Mutating a minibinder against human Hikeshi

The target is human Protein Hikeshi (HIKESHI): MFGCLVAGRLVQTAAQQVAEDKFVFDLPDYESINHVVVFMLGTIPFPEGMGGSVYFSYPDSNGMPVWQLLGFVTNGKPSAIFKISGLKSGEGSQHPFGAMNIVRTPSVAQIGISVELLDSMAQQTPVGNAAVSSVDSFTQFTQKMLDNFYNFASSFAVSQAQMTPSPSEMFIPANVVLKWYENFQRRLAQNPLFW

The starting minibinder is: TPYAKAMLLRWKAILYRKQGDLEKAIEKLEEALRLNPKDPYAYLSLGKIYKRKGELEKAKEAFERAIEINPDSPLAWYRLARLYEEEGDTEEALKELEEAYELAPENEEIKKELERLEK

Backbone model:
Amino acid sequence: MFGCLVAGRLVQTAAQQVAEDKFVFDLPDYESINHVVVFMLGTIPFPEGMGGSVYFSYPDSNGMPVWQLLGFVTNGKPSAIFKISGLKSGEGSQHPFGAMNIVRTPSVAQIGISVELLDSMAQQTPVGNAAVSSVDSFTQFTQKMLDNFYNFASSFAVSQAQMTPSPSEMFIPANVVLKWYENFQRRLAQNPLFW
Amino acid sequence: TPYAKAMLLRWKAILYRKQGDLEKAIEKLEEALRLNPKDPYAYLSLGKIYKRKGELEKAKEAFERAIEINPDSPLAWYRLARLYEEEGDTEEALKELEEAYELAPENEEIKKELERLEK
């Protein structure tokens, strides 16, 4: 459904569903994170008229969760990069997670995604400095790298019916990640701006 | 897949509920449950809709089905507790609320409701 990427870490694609319309990713060691990429996996689009509000939660000096609206993902903008390095002392935002956000480890930061009406999202204001321009060269490189990896790996997917008794699952041969890495490095060395 | 289609139907039901078309929302949730009969989030949605319609017994049944499928969800226990409270059954409300507390002891809203009902 959704993915969450931090530079230098494995992509997370298994969000914890905490309500019928809310999903969470844990971000351990959040103090070392400067940017987070949130994206749709592309298998299930939002219904027309809906989108996702993206929140960041971190524990304040008292260990209490502080929630901040980072921005949005929609069918028209299915991925976004958010800067979180400057948010560790910011004010909380109005948020939909307060009642049932399932805060089990308040020392761990979280990304929360709430599925909402586009009209409701249009009335929300992200925290300042969280909405990073998607035209940032590093940001664009990261988004294109993710798209490149996903498209490459997906082209090697095999039907689970051919490999296991659970036919609804898909598998990727183990060497696909290495092939992608070698190809991406070669292209980057030939043209650092090929992305 | 049937699970992906069921999820889309459940999201369409959320859209209809937020638009105030509760009957279409129920229809989509029932269609989703035919594809995925053990979807706790479909039952959570049904419970919320029935509560809005004032059909408290159906709302209670829906939240109980969500608990049967996923007893580790503090949300289902919390919503059930609030229904018992609205019916004036404080004893049962406290029992369900204590289950939600055990699952999410750091949740401030659950703590506040526990303190309020125990006084």

All structures and binding effects here come from computation, not from experiment.

Trial 1 makes the binder mutations Ala4→Val + Gln19→Arg + Lys38→Tyr + Ser45→Asn. Ala4 rests on target Ile44, Ser45 grazes target Glu20, and the other two have no steady partner. If these mutations are made, the binder is predicted to bind far worse. It cannot be placed reliably on the target, so contacts offer no explanation. The starting design remains the running best.

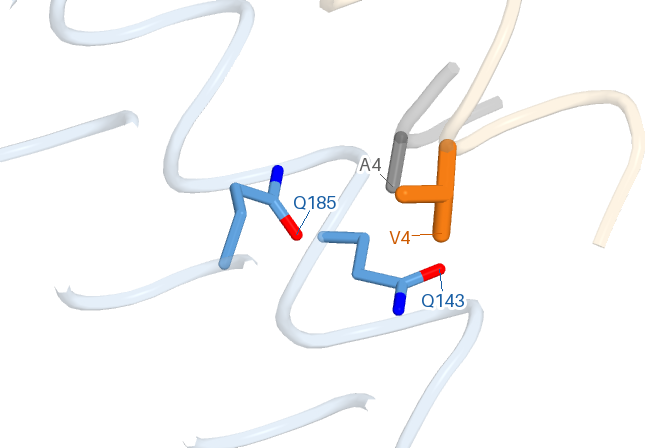
Ala4→Val with target Gln143 and Gln185, the old binder laid onto the new pose, with the old side chain gray, the new one orange and target residues blue. Throughout, dashed lines are the polar contacts of just the one model drawn; the text counts only contacts that most of the models share.

Trial 2 tries Ala4→Val + Leu8→Met + Lys12→Arg in the binder's first helix, where the old residues meet target Ile44, Pro45 (faintly) and Pro47, respectively. The variant is modelled to be about as good a binder as the running best, and is not kept. Val4 stays on target Ile44, while Met8 and Arg12 only brush the same loop. Contacts gained and lost elsewhere may cancel out.

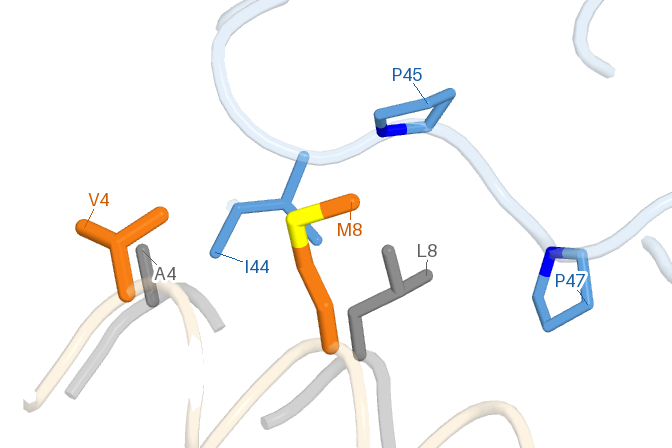
Ala4→Val + Leu8→Met with target Ile44, Pro45 and Pro47.

Trial 3 pairs Lys12→Arg + Lys119→Glu. Lys12 lies against target Pro47, and Lys119, at the binder's end, makes no lasting contact. Predicted affinity stands below that of the running best, so both are dropped. Arg12 still meets target Pro47, but binder Trp11, Leu15 and Leu75 lose target Met1, Met50 and Met100, respectively. That lost nonpolar packing may outweigh the contacts gained along the first helix.

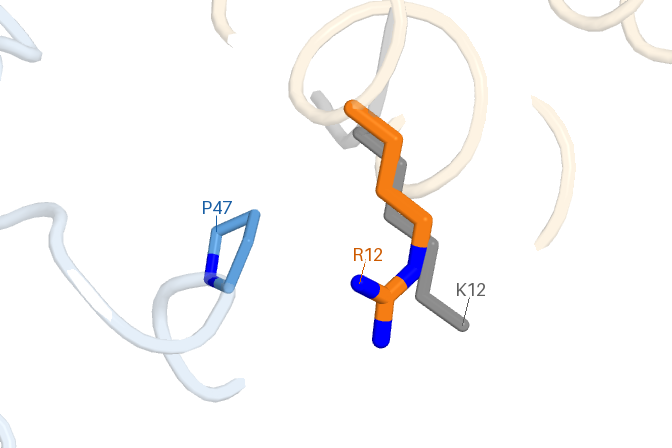
Lys12→Arg with target Pro47.

For trial 4, consider Arg79→Met + Leu97→Tyr + Ala104→Asp. Only Arg79, in the fifth helix, has a steady partner, forming a salt bridge with target Glu20. Relative to the running best, computed affinity is lowered, and the set is discarded. No dependable pose emerges. Methionine cannot form the salt bridge, a plausible cost, though the mutation is not tested alone.

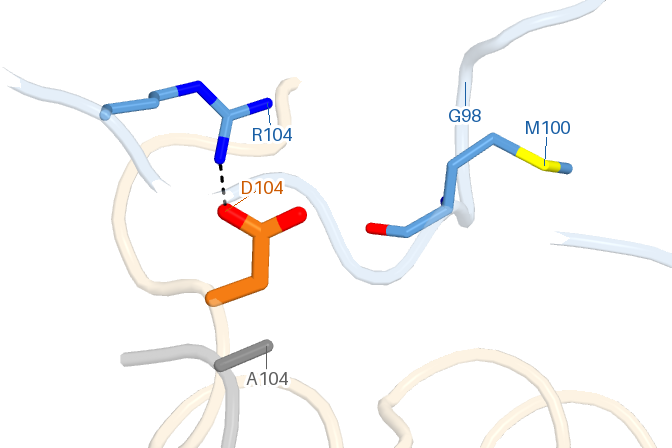
Ala104→Asp with target Gly98, Met100 and Arg104.

Trial 5 makes Leu8→Met + Gln19→Arg in the first helix. Leu8 skims target Pro45, and Gln19 has no regular contact. Once these are made, the binder is expected to grip the target more tightly, and it becomes the running best. Met8 lightly touches target Ile44, and Arg19 lies against target Leu117. Arginine's long carbon stem may suit that nonpolar side chain, but the credit belongs to the pair.

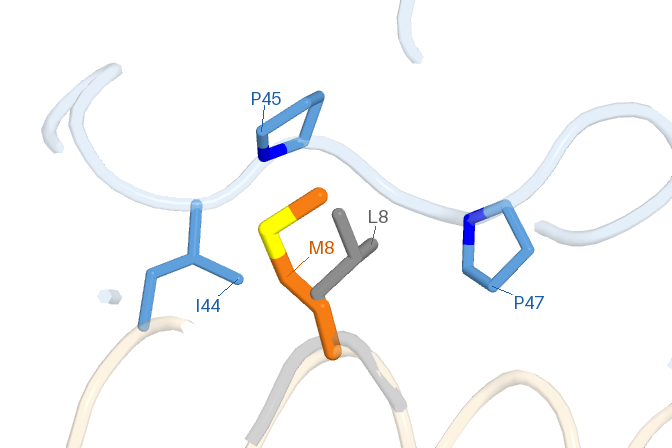
Leu8→Met with target Ile44, Pro45 and Pro47.

Trial 6 tries Met8→Leu + Lys12→Arg, where Met8 brushes target Ile44 and Lys12 rests on target Pro47. With these mutations, the binder is predicted to bind worse, and neither is kept. Leu8 settles against target Ile44 and Arg12 keeps target Pro47, so the contacts do not explain the decline.

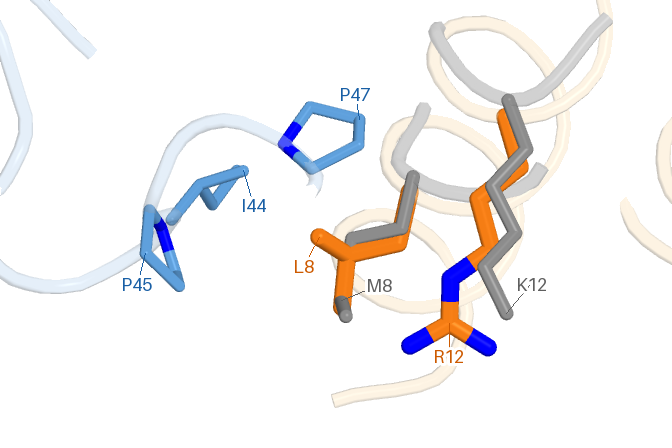
Met8→Leu + Lys12→Arg with target Ile44, Pro45 and Pro47.

Trial 7 combines Ala4→Val + Lys5→Arg + Lys12→Arg. Ala4 meets target Ile44, Lys12 meets target Pro47, and Lys5 has no steady partner. The variant is computed to be about as good a binder as the running best, which stays. Val4 keeps its partner, Arg5 finds none, and Arg12 only grazes target Pro47. These conservative swaps preserve charge, which probably helps explain the unchanged result.

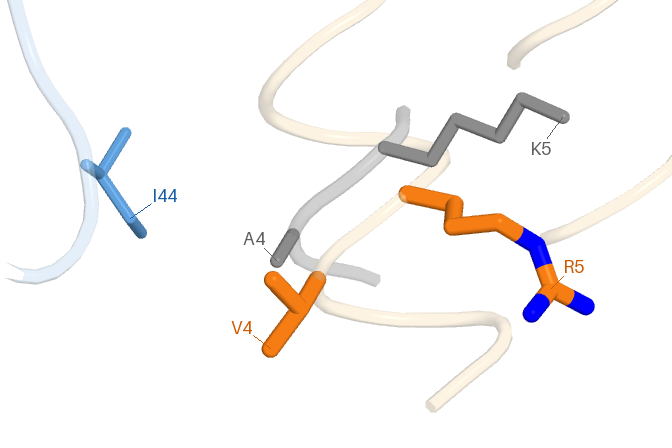
Ala4→Val + Lys5→Arg with target Ile44.

Trial 8 makes Arg10→Lys + Trp11→Val + Lys18→Phe + Leu75→Val + Glu109→Ile. In the first helix, Arg10 skims target Gln17 and Glu20, Trp11 sits among target Met1, Phe2, Phe23, Phe46, Pro47 and Val115, and Lys18 meets target Leu117. Leu75 covers target Ala19 and Met100, while Glu109 hydrogen-bonds to the backbone of target Ala99. Predicted affinity stands far below that of the running best, and the set is dropped. The variant has no trustworthy pose. Valine is probably too small to fill tryptophan's hydrophobic site, though any of the other mutations could contribute.

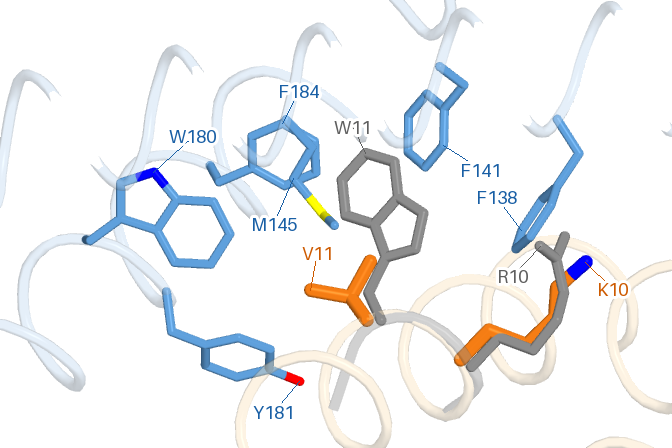
Trp11→Val + Arg10→Lys, the old binder laid onto the new pose, with target Phe138, Phe141, Met145, Trp180, Tyr181 and Phe184.

For trial 9, consider Met7→Tyr + Arg19→Val + Lys48→Tyr + Asp72→Ile + Glu108→Trp. Met7 touches target Met1 and Ile44, Arg19 target Leu117, and Glu108 target Met64. Lys48 forms a salt bridge with target Glu20, and Asp72 has no lasting contact. Modelled affinity is lowered, so the running best stands. The binder shifts, Tyr48 loses the bridge, Tyr7 loses target Met1, and binder Trp11 parts from target Phe2 and Phe46. Trp108 adds target Pro65 and Ala99, but the new packing apparently fails to compensate.

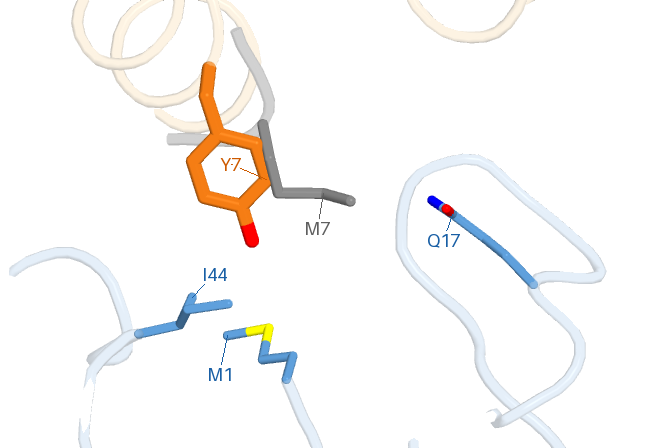
Met7→Tyr with target Met1, Gln17 and Ile44.

Trial 10 combines Ala4→Val + Lys5→Arg + Arg10→Met + Lys12→Arg + Ser45→Asn. Ala4 and Lys12 rest on target Ile44 and Pro47, Arg10 and Ser45 both graze target Glu20, and Lys5 has no steady partner. Once these are made, the binder is expected to grip slightly more tightly, and all are carried forward. The mutated residues' contacts change little, but binder Arg17 gains a salt bridge with target Glu20, and binder Tyr41 reaches target Val18. Comparison with trial 7 points to Arg10→Met + Ser45→Asn, which may rearrange the side chains around that glutamate.

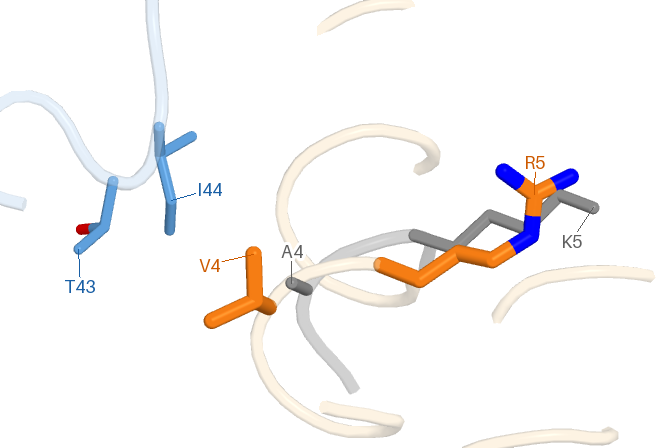
Ala4→Val + Lys5→Arg with target Thr43 and Ile44.

Trial 11 tests Tyr41→His in the third helix. Tyr41 lies along target Gln17, Val18, Ala19 and Glu20, and hydrogen-bonds to the backbone of that glutamine. If this mutation is made, the binder is predicted to bind about equally well, and tyrosine stays. His41 keeps the same contacts, suggesting that either hydrogen-bonding ring can serve here.

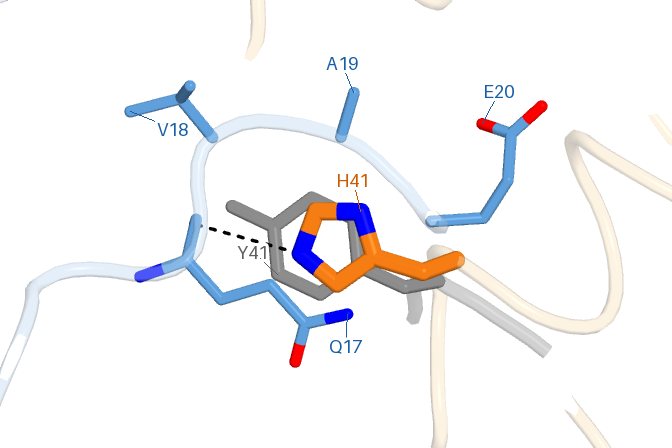
Tyr41→His with target Gln17, Val18, Ala19 and Glu20.

Trial 12 makes Tyr3→Arg + Lys53→Leu + Glu87→Met in the first, third and fifth helices. Tyr3 just reaches target Met1, and the others have no regular contact. The variant is modelled to be a better binder than the running best, and replaces it. None of the new side chains steadily touches the target, so the benefit is presumably indirect. Elsewhere, binder Arg19 and Asn45 settle against target Leu117 and Glu20, and binder Glu109 regains its hydrogen bond to target Ala99.

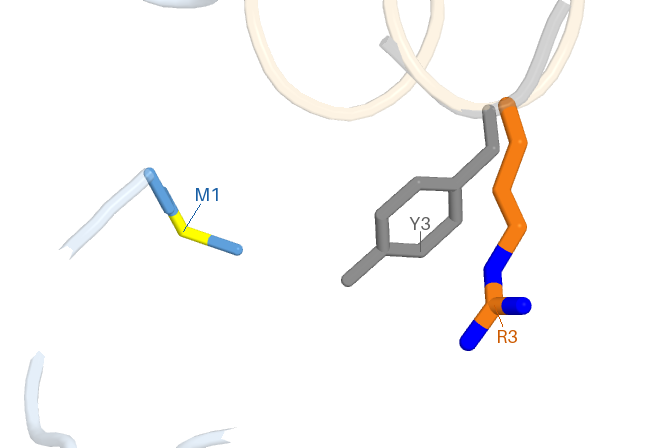
Tyr3→Arg with target Met1.

Trial 13 tries Met7→Leu + Leu75→Met + Glu109→Ile. Met7 touches target Met1 and Ile44, and Leu75 target Ala19 and Met100. Glu109, in the seventh helix, meets target Gly98 and hydrogen-bonds to the backbone of target Ala99. Computed affinity stands far below that of the running best, and the set is discarded. The new side chains all make contact, but isoleucine's cannot hydrogen-bond. Binder Arg79 also loses its bridge to target Glu20, and binder Trp11 loses target Val115. Nonpolar contact seems a poor substitute for the lost polar links.

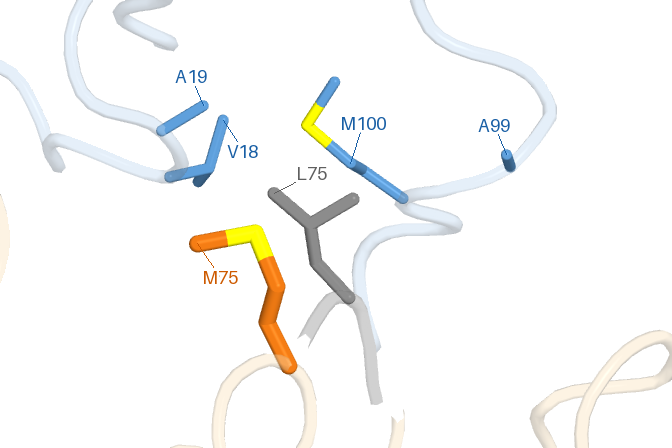
Leu75→Met with target Val18, Ala19, Ala99 and Met100.

For trial 14, consider Leu75→Tyr, at the fifth-helix position that covers target Ala19 and Met100. Relative to the running best, predicted affinity is lowered, so leucine stays. Tyr75 keeps only target Ala19, while binder Arg79 loses its bridge to target Glu20 and binder Glu109 its hydrogen bond to target Ala99. The bulkier ring probably fits poorly and displaces nearby contacts.

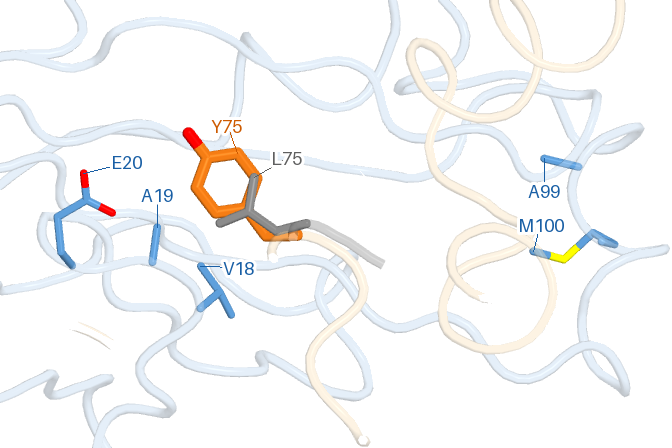
Leu75→Tyr with target Val18, Ala19, Glu20, Ala99 and Met100.

Trial 15 pairs Glu55→Asp + Glu96→Ala, in a loop and the sixth helix, where neither has a steady target partner. Once these are made, the binder is expected to grip about as tightly as the running best, which is retained. The new residues also find no partner, which likely explains the result.

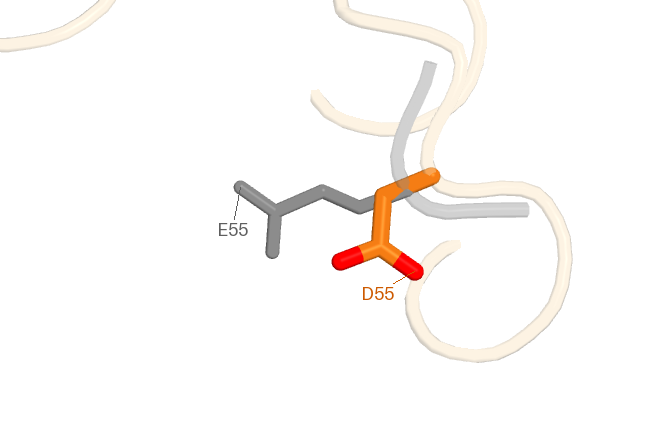
Glu55→Asp, with no target residue near enough to be drawn.

The best design overall comes from trial 12 and carries the mutations of trials 5, 10 and 12. It is predicted to bind far better than the start, with moderate confidence in the modelled interface.

Its sequence is: TPRVRAMMLMWRAILYRKRGDLEKAIEKLEEALRLNPKDPYAYLNLGKIYKRLGELEKAKEAFERAIEINPDSPLAWYRLARLYEEMGDTEEALKELEEAYELAPENEEIKKELERLEK

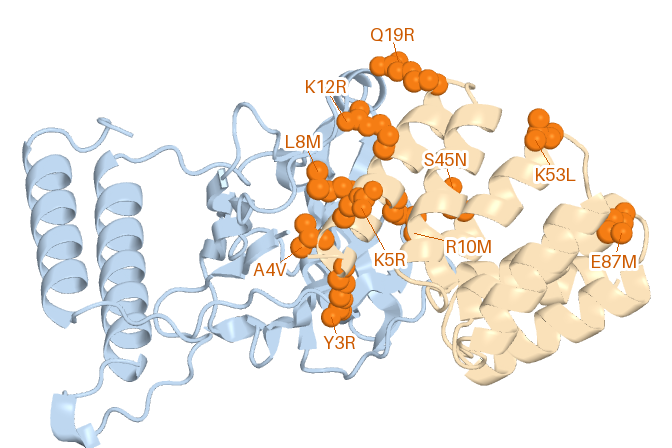
The whole final complex, with the target pale blue, the binder pale orange and side chains that differ from the start as orange spheres.

Against Hikeshi, the predictions favor a first helix with a nonpolar face. A large aromatic residue, Trp11, occupies the patch around target Phe2, Phe23 and Phe46. Binder Val4, Met7 and Met8 cover target Ile44, while Leu15 and the long side chains of Lys18 and Arg19 cover the area of target Met50 and Leu117. They also favor positive charges around target Glu20, supplied by binder Arg17, Lys48 and Arg79. A hydrogen-bonding ring at binder position 41, leucine at 75, and a polar side chain at 109 that can reach the backbone of target Ala99 round out the interface.

The predictions disfavor tyrosine at binder position 75. They also argue against shrinking binder Trp11 or trading the salt bridges and backbone hydrogen bonds for hydrophobic bulk, although that evidence comes from combined mutations.